# Fitting a nanobody to an anti-sigma factor antagonist

How can a binder cover exposed hydrophobic side chains while accommodating the charged and polar groups beside them? That is the problem posed by a mostly helical site on an anti-sigma factor antagonist from Lachnospiraceae, where leucines and aromatic rings lie among arginine, lysine and glutamates.

Target sequence: MTVEKEQNGDTLIVKICGSVDANTANDLRSELIDEFDDVRLVHFNMKDMDYISSAGLRVILEVYQILEEKEGKLIIENVREEIRDIFELTGFPKYMEFRY

Starting nanobody: QVQLQESGGGLVQAGDSLRLSCAASGRSISDLTVGWFRQAPGKEREFVAASSEKTNYADSVKGRFTISRNNAKNTVYLQMNSLKPEDTAVYYCVASLLLGPIPTPDPELYLYWGQGTQVTVSS

Predicted structure:
Amino acid sequence: MTVEKEQNGDTLIVKICGSVDANTANDLRSELIDEFDDVRLVHFNMKDMDYISSAGLRVILEVYQILEEKEGKLIIENVREEIRDIFELTGFPKYMEFRY
Amino acid sequence: QVQLQESGGGLVQAGDSLRLSCAASGRSISDLTVGWFRQAPGKEREFVAASSEKTNYADSVKGRFTISRNNAKNTVYLQMNSLKPEDTAVYYCVASLLLGPIPTPDPELYLYWGQGTQVTVSS
Repeated sequence: MTVEKEQNGDTLIVKICGSVDANTANDLRSELIDEFDDVRLVHFNMKDMDYISSAGLRVILEVYQILEEKEGKLIIENVREEIRDIFELTGFPKYMEFRY
Repeated sequence: QVQLQESGGGLVQAGDSLRLSCAASGRSISDLTVGWFRQAPGKEREFVAASSEKTNYADSVKGRFTISRNNAKNTVYLQMNSLKPEDTAVYYCVASLLLGPIPTPDPELYLYWGQGTQVTVSS
């Protein structure tokens, strides 16, 4: 699993590549934990993400919670069709915007 | 942020009933998925029950335990009937913001955990 980050102003774009599972979720968290001081909008680009487990979903929830406390926004982009049901079953679209 | 405080644990005999309470603060439980996990000594955390739009129960407690809530008091309850020695554990109140119509048994998706209350069922 690899993570690419780009910040433009108060917007952070995070590209996730590979699988986010119990073995890699902490790596994803570590890439993100200190990035929010002047960030109000986060985009997760999941075009090249093959899979996400509940451990990975927890990281997304933690990012959402941080942004919600500062009235920021989380956008999830390009989730592959074969894994979209994971997000639908959790109820994430109720709280964060999905773009396909 | 959500703070959770359990109460109502104790020592009971097999076949007895016990009611656990969980006081929530920081957010209304009407906006949350709320539930209970338990952990016996030397074992992994085990899903017990959770409440969202619908309820979900572990098979081991179905028909004996009932989760409920009082939104006006911001409190979650677990009514435990027909208790067995294998129900002995620390019981944790849990909550999260996001869990579909049927709440998940997966502990990873519960963001908030209480400190736990001990339930001991002697034979």

All structures here are predicted, and every binding outcome is computed from their interfaces rather than measured. Residues are numbered sequentially along each chain, not by an antibody scheme. Each round mutates the template, meaning the best nanobody so far, and is compared with it.

## 1. What does L98→I/D106→T do in CDR3?

Predicted binding is much weaker. In the template, L98 grazes target T90, G91 and Y95, while D106 hydrogen-bonds to target S54. The variant cannot be placed reliably. Losing the carboxylate may cost that bond, but either mutation could be responsible.

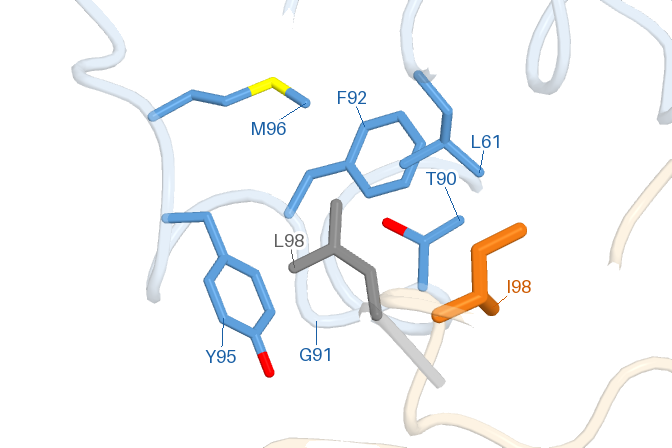
L98→I near target T90, G91 and Y95, with the old side chain gray, the new one orange and target residues blue. In every panel, a dashed line is a polar contact in that particular model; the description keeps to bonds found in a majority of the models.

## 2. How does Y110→F fare in CDR3?

It weakens predicted binding. Y110 makes a backbone hydrogen bond with target R58, which phenylalanine could in principle keep, yet the variant's pose is uncertain. The missing hydroxyl may help shape the loop.

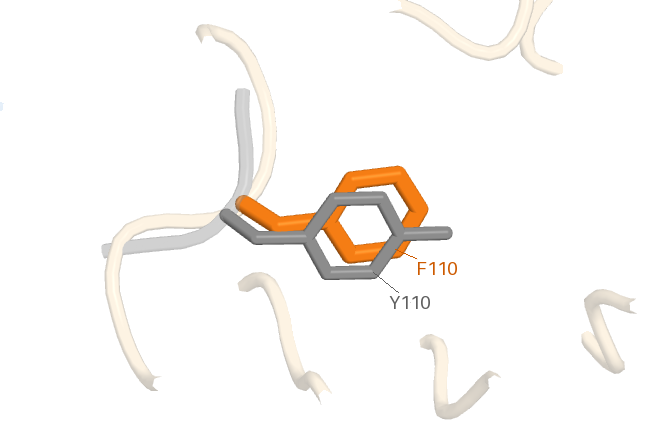
Y110→F, with no target residue close enough to draw.

## 3. What follows from Y112→N in CDR3?

Predicted binding is stronger, and this becomes the template. Tyrosine lies against target Q65 and hydrogen-bonds to it, whereas the smaller asparagine only brushes it. This reduced contact does not explain the gain.

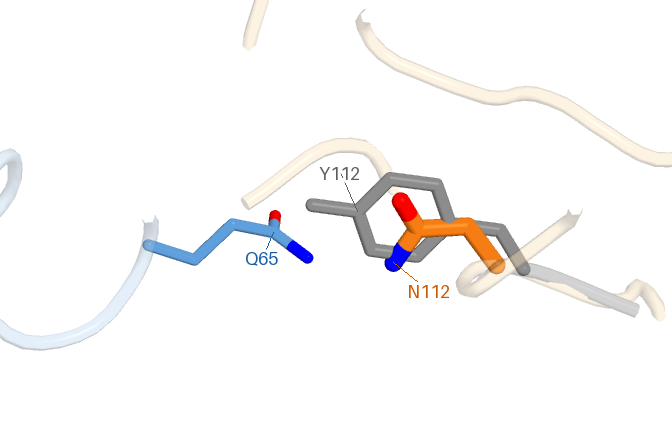
Y112→N beside target Q65.

## 4. What happens with L99→Y/L109→R in CDR3?

The pair gives much weaker predicted binding. Beforehand, L99 lightly touches target Y95 and L109 rests against target L57; afterwards, no dependable pose emerges. Arginine plausibly brings charge into a hydrophobic spot, though the bulkier tyrosine may also contribute.

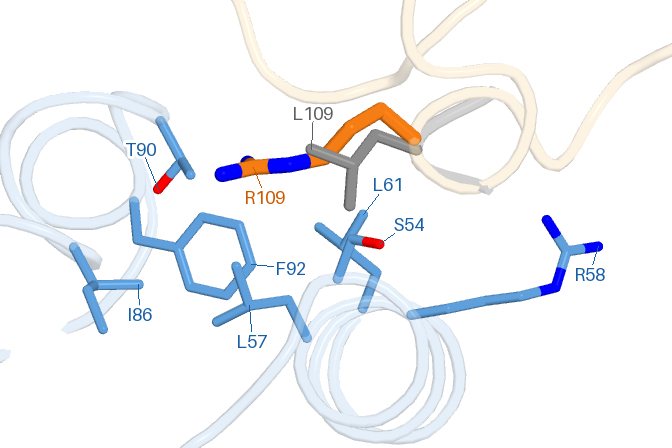
L109→R laid onto the template's pose, near target S54, L57, L61 and F92.

## 5. What does E53→A do in CDR2?

Binding is predicted to be weaker. E53 forms a salt bridge with target K94, and the alanine variant has no clear placement. A methyl group cannot pair with lysine's positive charge, which probably accounts for the loss.

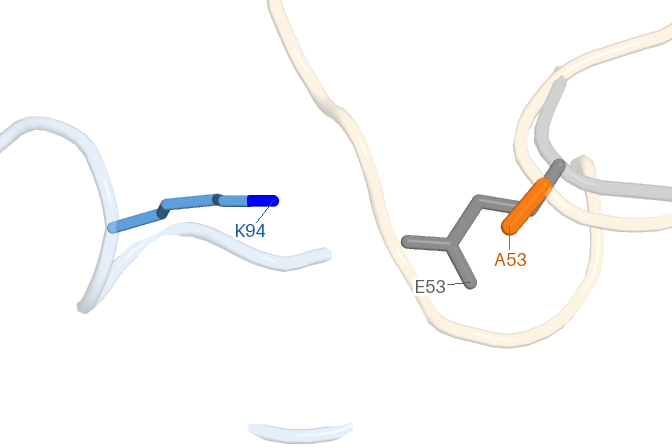
E53→A beside target K94.

## 6. How does L98→K fare in CDR3?

It strengthens predicted binding and joins the template. Where leucine only skims target T90, G91 and Y95, lysine makes a backbone hydrogen bond with Y95. The binder's L99 also gains packing against target L61 and Y95, suggesting that this stretch of loop settles more closely.

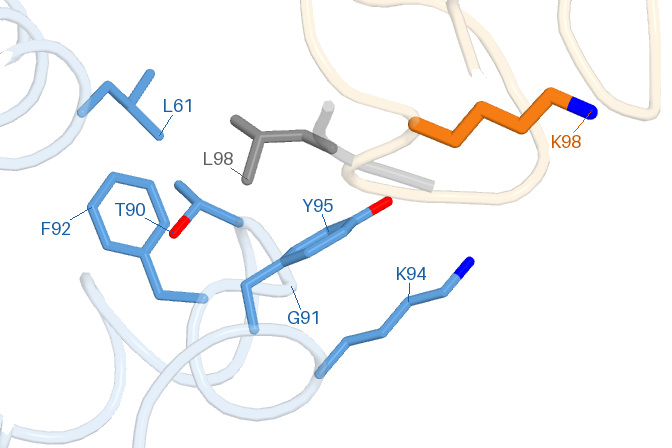
L98→K near target T90, G91, K94 and Y95.

## 7. What comes of P101→G in CDR3?

Predicted binding is weaker. Neither residue touches the target consistently, and the binder's L111 even gains contact with target Q65. Proline may restrain the loop in a useful shape that flexible glycine relaxes.

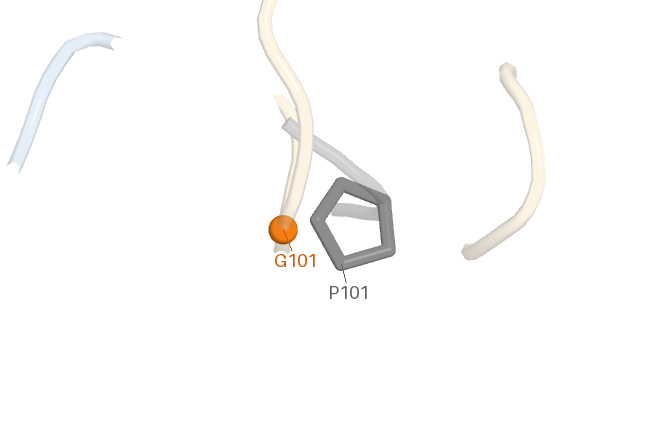
P101→G, with no target residue near enough to show.

## 8. What does Y110→Q do in CDR3?

Much weaker predicted binding follows. The template's backbone hydrogen bond with target R58 gives way to an unreliable pose. Together with round 2, this suggests that tyrosine's ring and hydroxyl both support the loop.

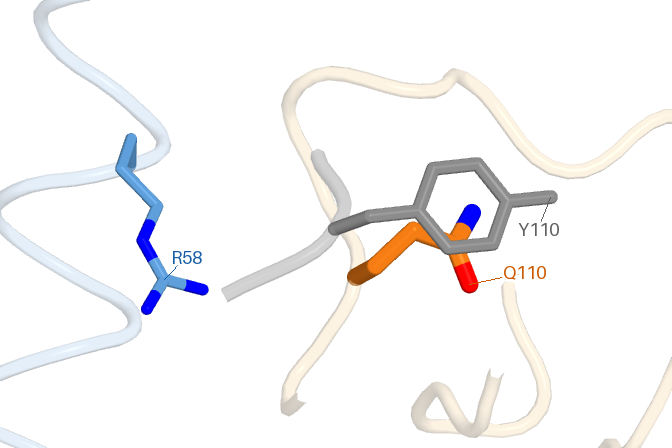
Y110→Q beside target R58.

## 9. How does E108→D fare in CDR3?

Predicted binding is about the same, so the template stays. Both acids contact target S54 and make a backbone hydrogen bond with target R58. The shorter aspartate adds a hydrogen bond to S54 but loses packing against target A55, perhaps an even trade.

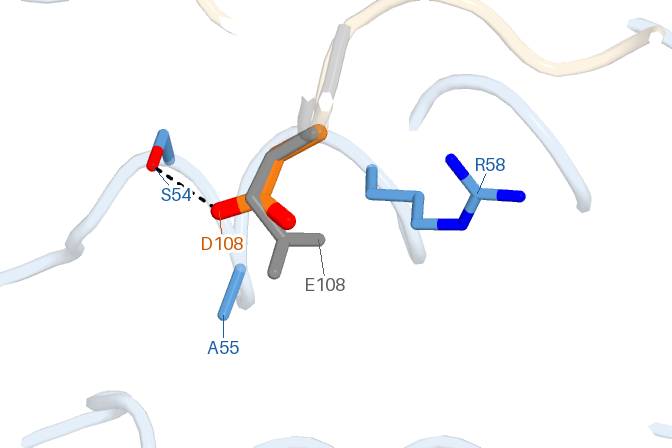
E108→D beside target S54, A55 and R58.

## 10. What happens with E108→Q/L111→I in CDR3?

Predicted binding hardly changes, and neither mutation is kept. Q108 retains glutamate's contacts with target S54, A55 and R58, suggesting that the charge is dispensable. I111 still lies against target R58 and L61, while exchanging target E62 for Q65.

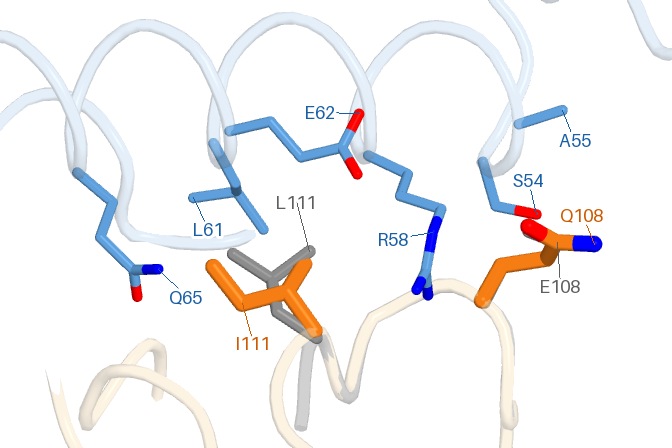
E108→Q/L111→I with target S54, A55, R58, L61, E62 and Q65.

## 11. What does V34→A/E108→N do across CDR1 and CDR3?

Binding is predicted to be stronger, and both mutations enter the template. Position 34 has no lasting target contact before or after. N108 keeps the packing against target S54 and A55 and the backbone bond with target R58, and adds a hydrogen bond to S54. That may help, but its effect cannot be separated from V34→A.

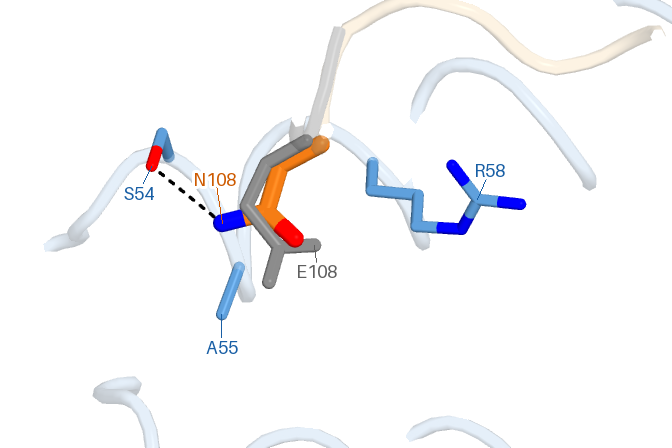
E108→N beside target S54, A55 and R58.

## 12. What follows from G100→L in CDR3?

Predicted binding stays about level, and glycine remains. Leucine turns glancing contact with target L89, T90 and G91 into real packing, but covering more of this patch brings no evident benefit.

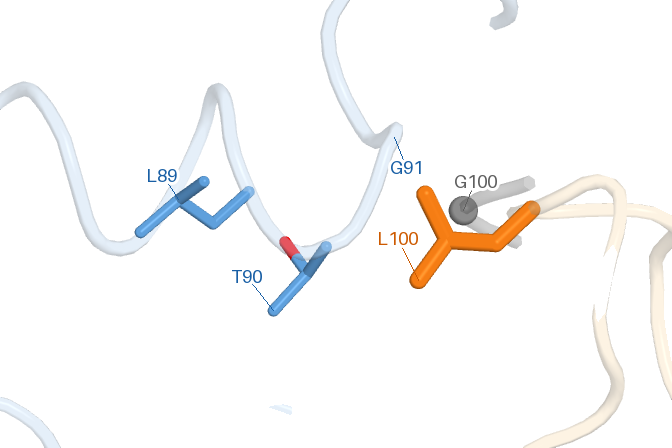
G100→L beside target L89, T90 and G91.

## 13. How does L97→I/L111→E fare in CDR3?

It makes predicted binding much weaker. In the template, L97 rests against target Y64 and Y95, and L111 against target R58, L61, E62 and Q65. The variant has no trustworthy pose. A carboxylate may sit poorly by the target's nonpolar L61 and acidic E62, although altered branching at binder position 97 could also matter.

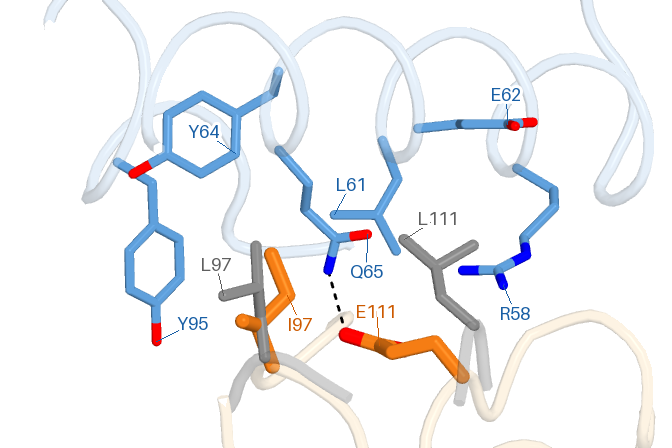
L97→I/L111→E with target R58, L61, E62, Y64, Q65 and Y95.

## 14. What comes of N112→Y in CDR3?

Predicted binding is weaker, in agreement with round 3. Both residues only graze target Q65 here, but with tyrosine the binder's L111 loses its packing against target R58. The larger ring may disturb how its neighbor sits.

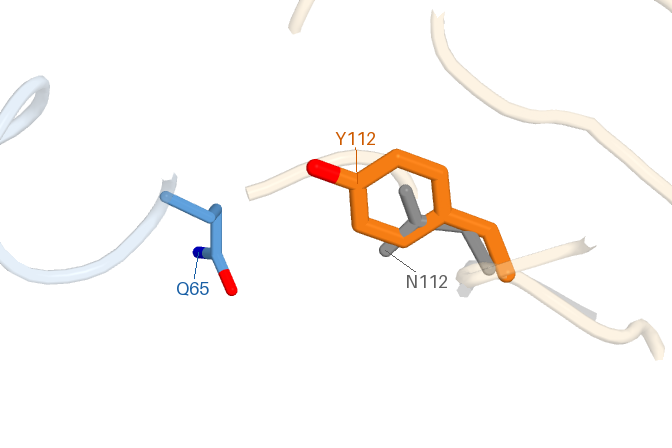
N112→Y beside target Q65.

## 15. What happens with L99→Y/N108→D in CDR3?

The result is much weaker predicted binding. Y99 keeps contact with target L61 and F92 but trades target Y95 for T90. D108 retains the hydrogen bonds but loses target A55. Both pairs containing L99→Y fare badly, which casts suspicion on the tyrosine without isolating it.

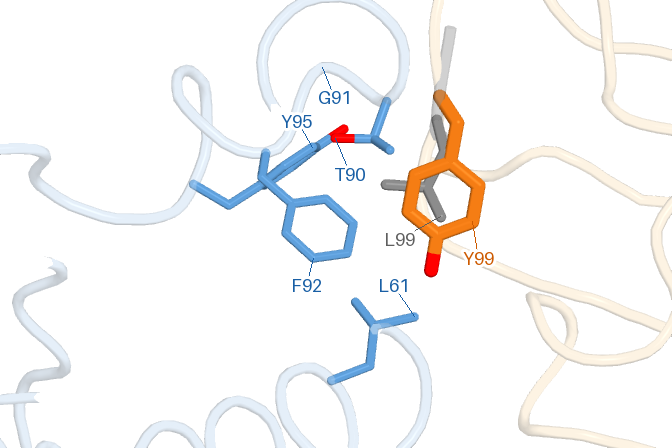
L99→Y near target L61, T90, F92 and Y95.

## 16. What does I102→V do in CDR3?

Predicted binding is essentially unchanged, and the template stands. Neither side chain has a persistent target contact, so trimming one carbon appears to matter little.

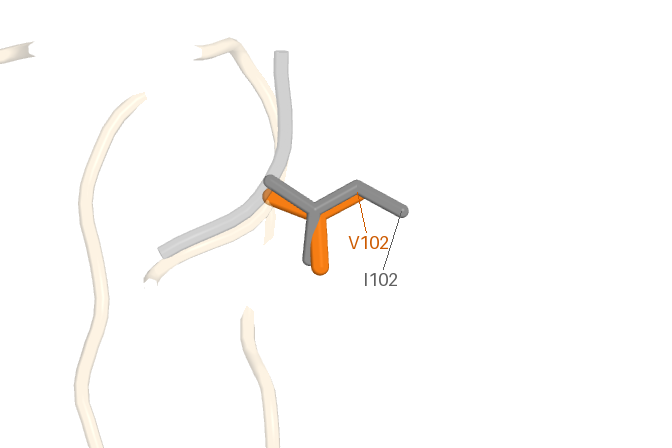
I102→V, with no target residue within drawing range.

## 17. How does T33→S/G100→L fare across CDR1 and CDR3?

It leaves predicted binding about the same and is not carried forward. Neither residue at position 33 steadily contacts the target. L100 presses against target T90 and G91, which glycine only brushes, again without a clear gain.

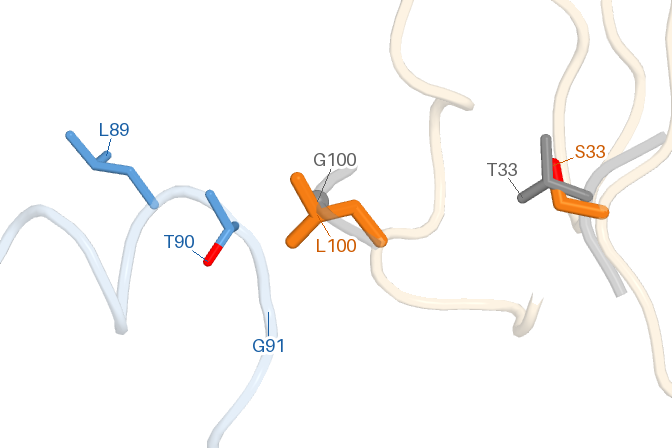
T33→S/G100→L with target L89, T90 and G91.

## What does this target want from a binder?

The best design is the template from round 11, carrying V34→A/L98→K/E108→N/Y112→N. Its predicted binding is much stronger than the starting nanobody's, and its interface is modelled with confidence.

Final sequence: QVQLQESGGGLVQAGDSLRLSCAASGRSISDLTAGWFRQAPGKEREFVAASSEKTNYADSVKGRFTISRNNAKNTVYLQMNSLKPEDTAVYYCVASLKLGPIPTPDPNLYLNWGQGTQVTVSS

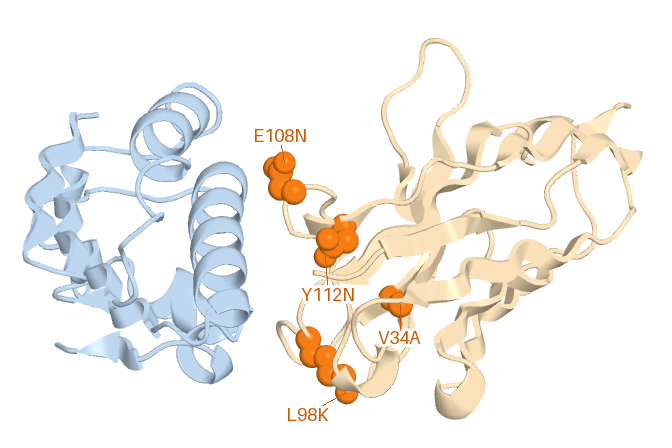
The final complex, with the target pale blue, the binder pale orange and side chains that differ from the start as orange spheres.

The predictions favor a CDR3 that lays aliphatic side chains across the helices: L97 against target Y64 and Y95, L99 against target L61, F92 and Y95, L109 against target L57, and L111 against target R58, L61, E62 and Q65.

Polar contacts surround this core. The binder's K98 makes backbone hydrogen bonds with target K94 and Y95. Its short polar D106 and N108 bond to target S54, while N108 and Y110 make backbone bonds with target R58. Outside CDR3, the binder's Q1 meets target E69, and its positively charged R27 pairs with target E68.

The predictions also favor keeping the binder's E53, P101, N112 and the full tyrosine at 110, although these side chains make little direct contact in the final model. They argue against charge at binder positions 109 and 111, tyrosine at 99 and the combination L98→I/D106→T, with the caution that all of this evidence comes from paired mutations. Extra packing alone, as at binder position 100, does not ensure stronger predicted binding.